This document examines how a small helical protein, the binder, might grip the hemerythrin-like domain-containing protein from Alphaproteobacteria; the target sequence used here may be a single domain of that protein. Domains of this family are typically helical bundles that hold a metal site, often iron. The structures and the outcomes described below are all computed; none has been measured in an assay.

Target sequence: MNHLSLHILQTLHQEHLAIMSLLERLEDLLGQNGPDRAPASDSGQIKGILEELVNVMENEISNHYAFEEGHLFPRFSQLADAGIPMMLKGEHDAIRPLAKRITELARAALAGGFTAETWREFHSFGMELVEREVFHVQKEEMGFLPGLQHMLDPAEDPALVAAYAAIKNGG

Starting binder sequence: MKERIRRFLREAREYLGLGSFLKYLRFLRRNALEFLADPDSFSEEEAEYAREAVEVLDEFIEEYEEIYEEEQREAQQ

The site lies mostly on helices of the target. Its centre is greasy, with F135 and M142 close to M86, M87 and I84. Charge is set among these residues: K139 is positive, while E91 and E131 are negative. To one side lies a stretch containing P146, G147 and H150; to the other, D81 sits in a loop. The flexible start of the target chain, with M1, also comes within reach.

The starting binder is a three-helix protein of 77 residues, and it meets this surface mainly through helices 1 and 2. On helix 1, binder F8 covers target M87, F135, K139 and M142, while binder Y15 lies over target G83, M86 and M87. Binder E11 forms a salt bridge with target K139, although it also sits near the like-charged E91. On helix 2, binder Y24, F27, L28, N31 and F35 face the target. This binder is the first reference. Each variant is compared with the current reference, and a change is carried forward only when the variant replaces it.

## Y24→I + F27→I

The binder is changed by Y24→I + F27→I. What follows for predicted binding is impairment, and the reference stays as it is. Both positions are on helix 2. In the reference, binder Y24 rests against target I84, and binder F27 spreads over target P146, G147 and H150. The model gives no reliable placement for the variant, so its new contacts are unknown. Losing two aromatic rings at once may leave too little contact surface in this particular binder, but the pair does not show which loss matters more.

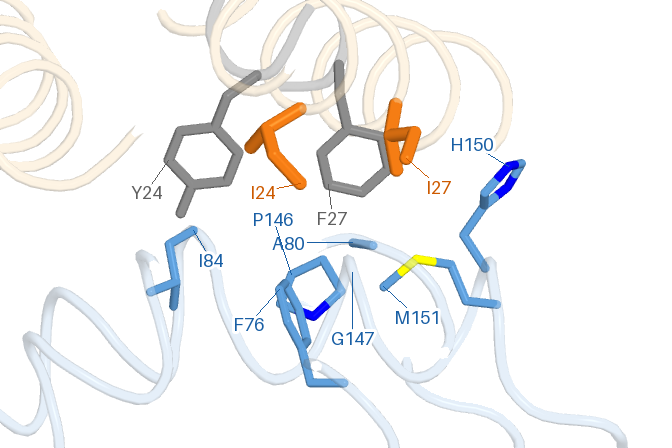
Close-up of Y24→I + F27→I, with the old side chains gray, the new ones orange and the target's residues, including I84, P146, G147 and H150, blue. Each close-up shows one of several predicted models, with close polar atoms joined by dashes; only those that persist from model to model count as bonds in the text.

## E11→W + A12→L

Predicted binding of the target by this binder after E11→W + A12→L deteriorates, and the reference is kept. These neighbours sit on helix 1. Binder E11 pairs with target K139, whereas binder A12 only grazes target I84 and M87. The variant's position on the target is not predicted with confidence. Tryptophan carries no charge, so it cannot replace the salt bridge to K139, which is a likely part of the loss. The added bulk at position 12 may also contribute.

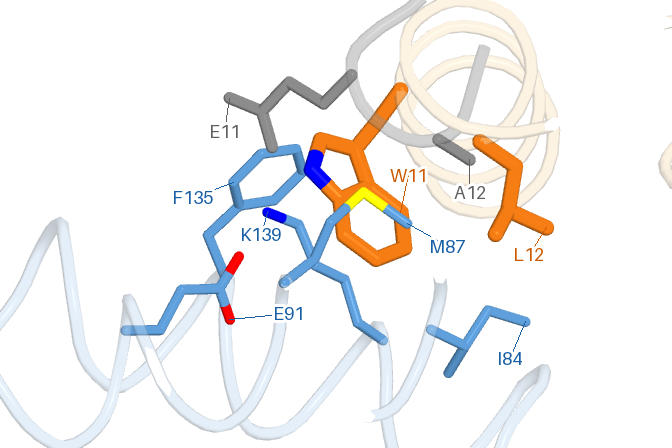
Close-up of E11→W + A12→L beside target residues I84, M87, E91, F135 and K139.

## L16→F + S41→G

By the computed ranking, L16→F + S41→G appears to compromise binding, so neither change is carried forward. Binder L16 is in the loop after helix 1, against target D81 and I84. Binder S41 is in the loop after helix 2, in slight contact with target N2 and H3. No dependable pose is available for the variant. Phenylalanine is larger than leucine and may be hard to fit beside D81 and I84, but the glycine at position 41 changes at the same time and cannot be ruled out.

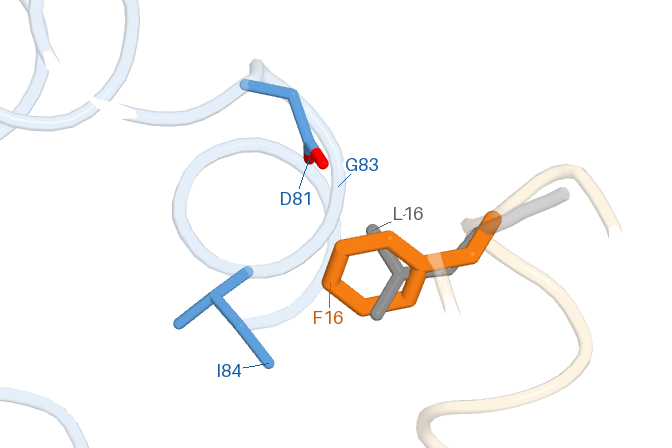
Close-up of L16→F beside target residues D81, G83 and I84.

## E11→L + A12→V + L28→I

For E11→L + A12→V + L28→I, the predicted effect on binding is unfavorable, and the reference remains in place. Two changes are on helix 1 and one is on helix 2, where binder L28 lies against target M142. As with tryptophan, leucine at position 11 removes the negative charge that pairs with target K139, which plausibly costs affinity. Valine also enlarges position 12, and isoleucine reshapes position 28 without altering its greasy character. The model does not place this variant confidently, and the three effects cannot be separated.

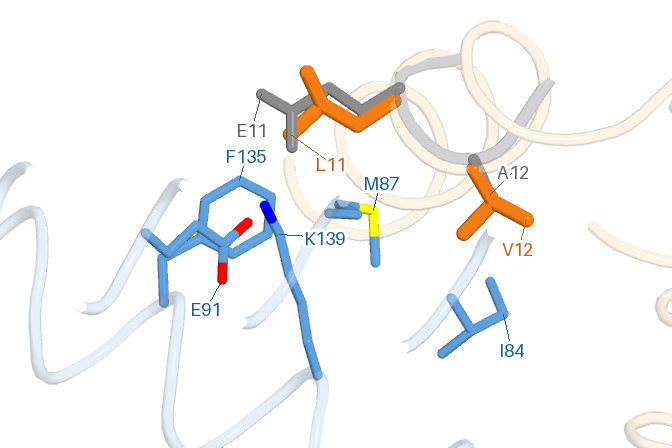
Close-up of E11→L + A12→V, laid onto the earlier design's pose, with target residues I84, M87, E91, F135 and K139.

## F35→Y + A53→L + L57→H

Relative to the reference, F35→Y + A53→L + L57→H is predicted to weaken the association with the target, and the reference is unchanged. Binder F35, on helix 2, covers target M1. Binder A53 and L57 are on helix 3, where A53 makes slight contact with target M142 and L57 a fuller one. The variant has no trustworthy pose. Histidine is more polar than leucine and may suit the greasy M142 less well, but the changes at 35 and 53 could be equally responsible.

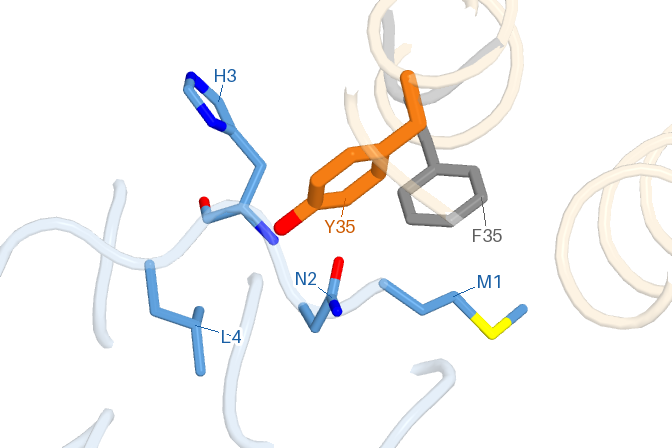
Close-up of F35→Y, laid onto the earlier design's pose, with target residues M1, N2, H3 and L4.

## F27→L + N31→H

The binder is changed by F27→L + N31→H. What follows for predicted binding is a large enhancement, and this variant becomes the reference. The two residues are about one turn apart on helix 2. Before the change, binder F27 touches target P146, G147 and H150, and binder N31 touches P146. Afterwards, L27 keeps only H150, while H31 reaches both P146 and H150 and forms a hydrogen bond to H150. Binder F8 and Y24 also come against target G143, while L28 loses its contact with M142. The new hydrogen bond is a plausible contributor, though the gain belongs to the pair.

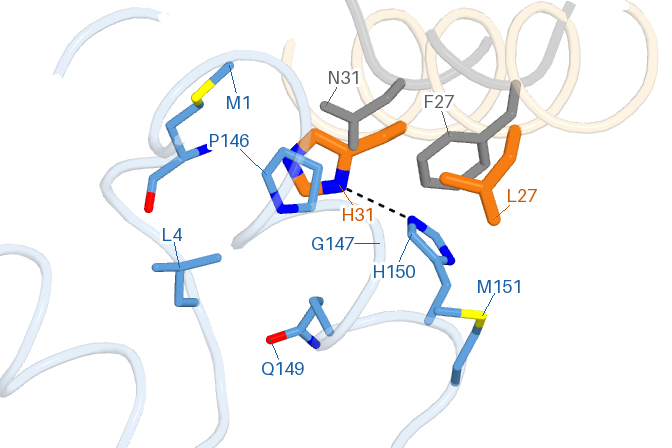
Close-up of F27→L + N31→H beside target residues that include P146, G147, H150 and M151.

## R4→M + F8→L

Predicted binding of the target by this binder after R4→M + F8→L deteriorates greatly, so both residues stay as they were. They lie one turn apart on helix 1. In the reference, binder R4 rests along target Q138, and binder F8 spans target M87, F135, K139, M142 and G143. No confident arrangement emerges for the variant. Leucine is greasy but lacks the broad ring of phenylalanine, and it may cover this wide patch poorly. Methionine at position 4 could also contribute.

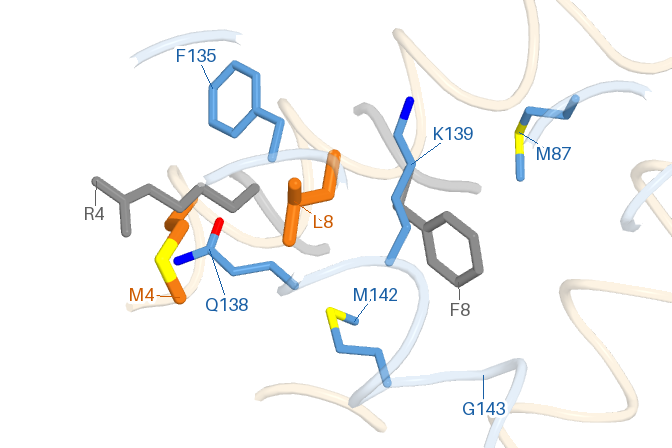
Close-up of R4→M + F8→L beside target residues M87, F135, Q138, K139, M142 and G143.

## E11→D + L27→I

By the computed ranking, E11→D + L27→I appears to be neutral, and the reference is retained. Aspartate has a shorter side chain than glutamate but the same negative charge. Binder D11 keeps the salt bridge to target K139 and still sits near the like-charged E91, although it gives up contact with M87. On helix 2, I27 holds the same place against target H150 as L27 did. Binder D38 also gains contact with target H3. Preserved charge at position 11 and preserved greasy character at position 27 fit the small overall effect.

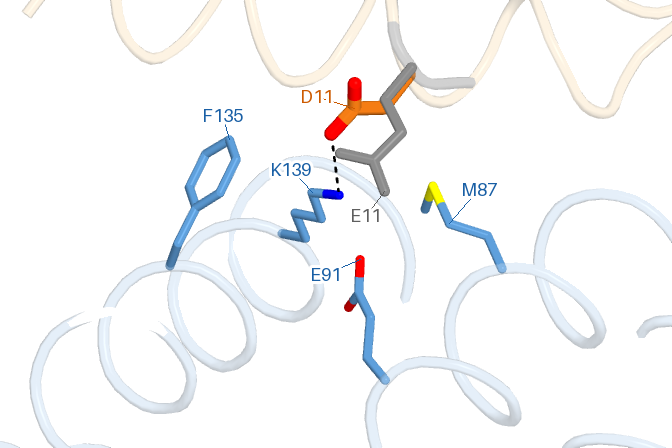
Close-up of E11→D beside target residues M87, E91, F135 and K139.

## R7→V + L28→I

For R7→V + L28→I, the predicted effect on binding is unfavorable, and the reference holds. Binder R7, on helix 1, lies against target F135, and the smaller, uncharged V7 still does. On helix 2, L28 touches target G143, while I28 touches both M142 and G143. Elsewhere, binder H31 gains contact with target H3, and L57 with M142. The contacts therefore look no poorer than before and do not explain the decline.

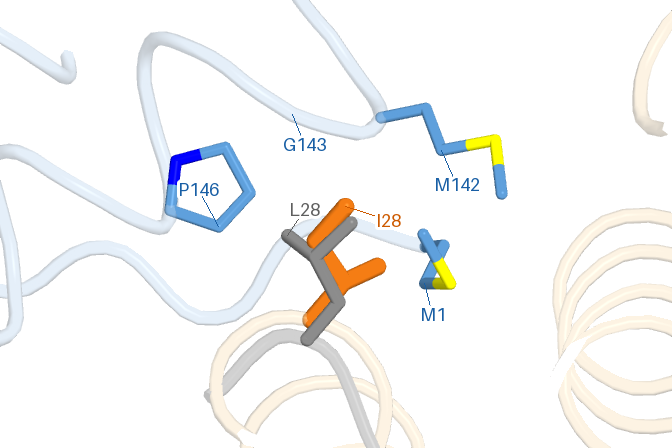
Close-up of L28→I beside target residues M1, M142, G143 and P146.

## L16→S + L27→I + F35→M

Relative to the reference, L16→S + L27→I + F35→M is predicted to strengthen the association with the target, and the variant becomes the new reference. Two of the contacts thin out: S16 only brushes target D81, G83 and I84, and M35 only brushes M1 and H3. I27, by contrast, keeps H150 and adds M151. Nearby, the backbone of binder G17 forms a hydrogen bond to target D81, binder S20 comes against D81, and Y24 reaches F76. These gains around D81 may outweigh the thinner contacts, but no single change can be credited.

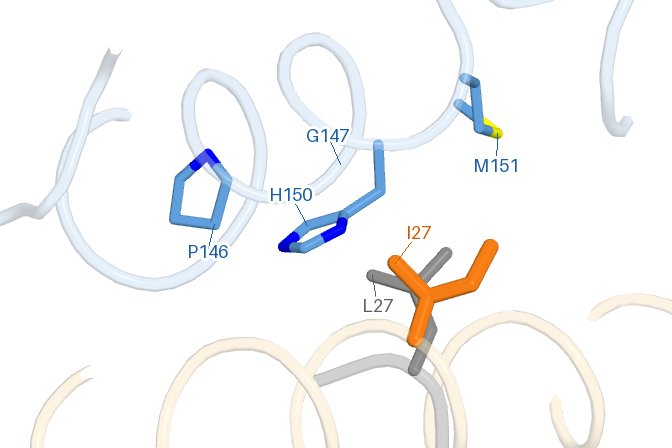
Close-up of L27→I beside target residues P146, G147, H150 and M151.

## R4→L + F42→H

The binder is changed by R4→L + F42→H. What follows for predicted binding is no net effect, and neither change is kept. On helix 1, binder R4 touches target F135 and Q138 and forms a hydrogen bond to Q138. L4 loses that bond but keeps both contacts and adds M142. In the loop after helix 2, F42 covers target N2 and H3, whereas H42 only skims H3. Binder M35 now meets H3 more fully. Greasy contact with M142 may make up for the lost hydrogen bond.

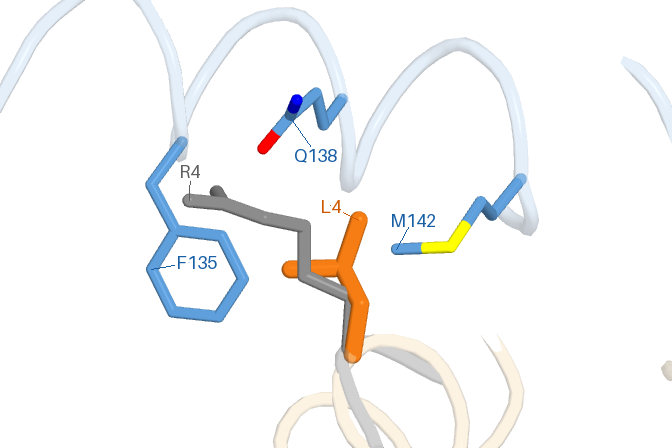
Close-up of R4→L beside target residues F135, Q138 and M142.

## F8→N + S16→H + E34→H

Predicted binding of the target by this binder after F8→N + S16→H + E34→H deteriorates greatly, and the reference stands. In the reference, binder F8 covers target M87, K139, M142 and G143. S16 lightly meets D81, G83 and I84, and E34, on helix 2, lightly meets H150. The variant cannot be placed with confidence. Asparagine is small and polar, a poor match for the greasy surface that phenylalanine covers, so position 8 is a reasonable suspect. The two histidines may add to the loss.

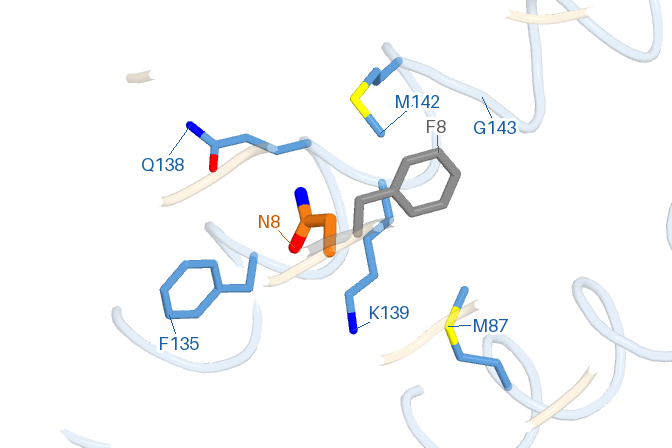
Close-up of F8→N beside target residues M87, F135, Q138, K139, M142 and G143.

## F8→D + Y15→K

By the computed ranking, F8→D + Y15→K appears to compromise binding severely, and the reference is kept. Both residues belong to the greasy face of helix 1: F8 lies over target M87, K139, M142 and G143, and Y15 over G83, M86 and M87. The model offers no reliable pose. Each change swaps an aromatic ring for a charged side chain, and charge is likely to be unwelcome against the methionines. How the loss divides between the two positions is unknown.

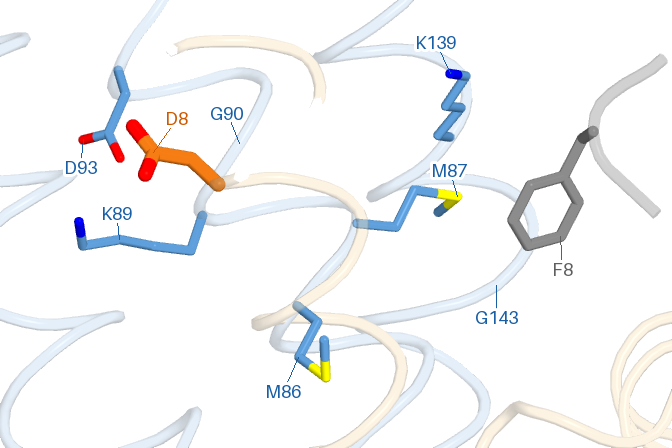
Close-up of F8→D, laid onto the earlier design's pose, with target residues that include M86, M87, K139 and G143.

## A12→I + L28→I

For A12→I + L28→I, the predicted effect on binding is strongly unfavorable, and the reference does not change. Binder I12 turns a light touch on target I84 and M87 into full contact, and I28 adds M142 to G143. Binder F8 also gains F135, while Y24 gains A80 and a hydrogen bond to D81. Against this, R4 loses its contact with Q138, F8 loses M87, and the backbone of G17 loses its hydrogen bond to D81. The larger side chain at position 12 may crowd helix 1 and disturb its neighbours, though I28 changes at the same time.

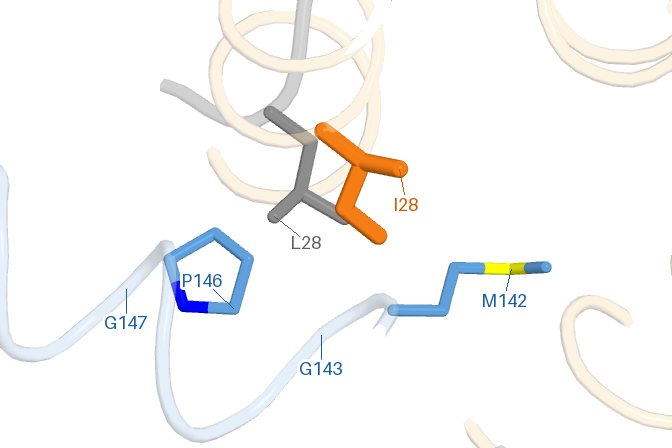
Close-up of L28→I beside target residues M142, G143, P146 and G147.

## R7→E + F8→A + R30→E

Relative to the reference, R7→E + F8→A + R30→E is predicted to weaken the association with the target by a wide margin, and none of the three is carried forward. Binder R7 rests on target F135, F8 covers M87, K139, M142 and G143, and R30, on helix 2, lies along H150. The variant's pose is not dependable. Alanine is far too small to cover what phenylalanine covers, which probably matters. The two reversals of charge are also drastic, and their share remains open.

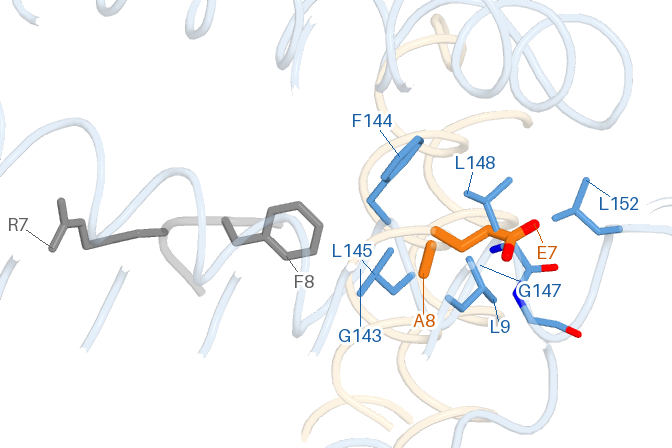
Close-up of R7→E + F8→A, laid onto the earlier design's pose, with target residues that include G143, F144, G147 and L148.

## R4→L + Y24→I

The binder is changed by R4→L + Y24→I. What follows for predicted binding is enhancement, and the variant becomes the reference. L4 again gives up the hydrogen bond to target Q138 and gains M142 while keeping F135 and Q138. Y24 touches target F76, I84 and G143 and bonds to the backbone of G143. I24 loses G143 altogether but holds F76 and I84 and adds A80. Binder A12 now meets I84 more fully, K23 forms a hydrogen bond to the backbone of L79, and L28 reaches P146. Isoleucine's greasy side chain suits F76, A80 and I84, which may help. It now sits alongside I27, the same pair that fared worse in the starting binder, so the surrounding residues evidently matter.

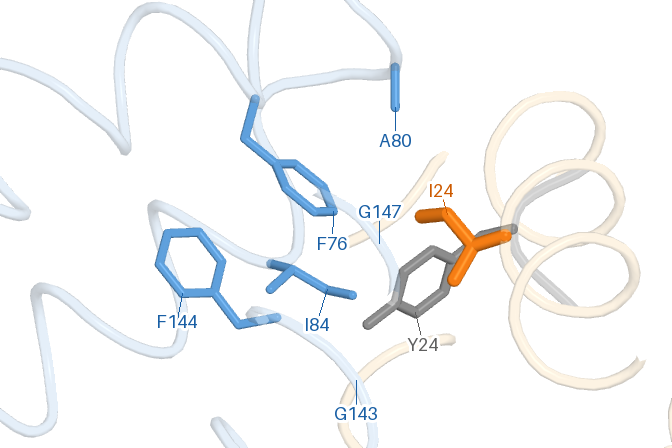
Close-up of Y24→I beside target residues F76, A80, I84, G143, F144 and G147.

## I24→W + L28→R

Predicted binding of the target by this binder after I24→W + L28→R deteriorates greatly, and the reference is retained. Both positions are on helix 2. Binder I24 sits among target F76, A80 and I84, and L28 touches G143 and P146. No confident pose is found for the variant. Arginine brings a positive charge to a spot where the reference makes greasy contact, a likely handicap. Tryptophan's extra bulk at position 24 is a second candidate.

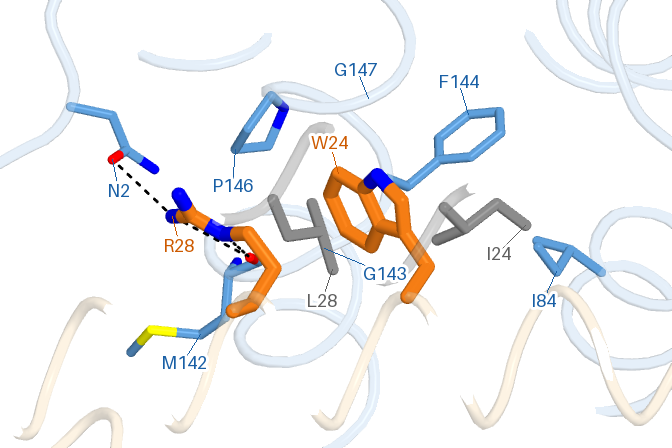
Close-up of I24→W + L28→R beside target residues that include I84, M142, G143, P146 and G147.

## E11→D + L28→R

By the computed ranking, E11→D + L28→R appears to compromise binding severely, and the reference stays. Binder E11 contacts target M87 and forms the salt bridge with K139, while L28 contacts G143 and P146. The variant again lacks a trustworthy pose. Aspartate at position 11 was neutral when paired with L27→I, so the charged arginine at position 28 is the likelier cause, although this pair alone does not prove it.

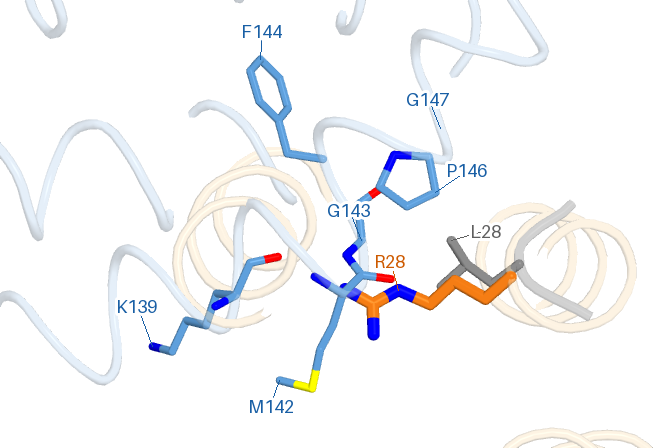
Close-up of L28→R, laid onto the earlier design's pose, with target residues K139, M142, G143, F144, P146 and G147.

## The best design

The best design overall is the variant that introduced R4→L + Y24→I. It differs from the starting binder by R4→L, L16→S, Y24→I, F27→I, N31→H and F35→M, and it is predicted to bind far better than that binder. Its modelled interface is confident.

Final binder sequence: MKELIRRFLREAREYSGLGSFLKILRILRRHALEMLADPDSFSEEEAEYAREAVEVLDEFIEEYEEIYEEEQREAQQ

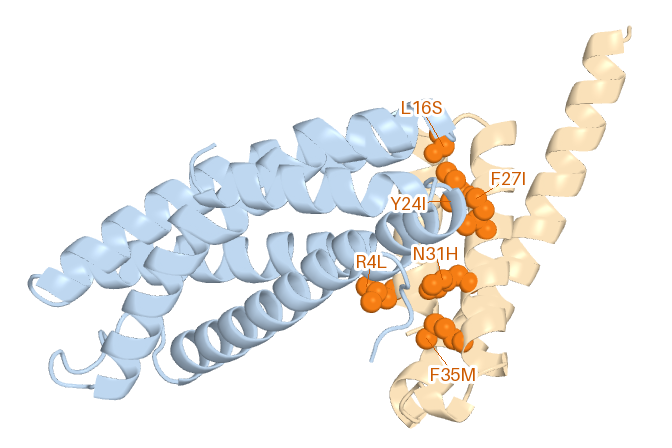
The whole final complex, with the target pale blue, the binder pale orange and the side chains that differ from the start shown as orange spheres.

## What this target wants from a binder

The predictions favor a greasy, well-filled helix 1. Position 8 should stay phenylalanine, facing target M87, K139, M142 and G143. Leucine, asparagine, aspartate and alanine all accompany large predicted losses there, though always alongside other changes. Tyrosine at position 15 covers G83, M86 and M87, and its one replacement, lysine, fares badly together with F8→D. Leucine is well tolerated at position 4.

Position 11 calls for a negative charge to pair with target K139. Aspartate can serve, while tryptophan and leucine appear only in weaker variants. Position 12 is best left as alanine, since leucine, valine and isoleucine all coincide with losses.

On helix 2, histidine at position 31 suits target P146 and H150. Modest greasy side chains work at 24 and 27 once the neighbouring residues have changed. Leucine is the safest choice at position 28: isoleucine recurs in weaker variants, and arginine in much weaker ones. At position 16, near D81, small serine belongs to a successful combination, while phenylalanine and histidine appear only in poorer ones.

What to avoid, then, is charge or polarity on the greasy faces at 8 and 28, and extra bulk at 12. Because nearly every lesson comes from combined changes, each is a well-founded suspicion that single changes would still need to test.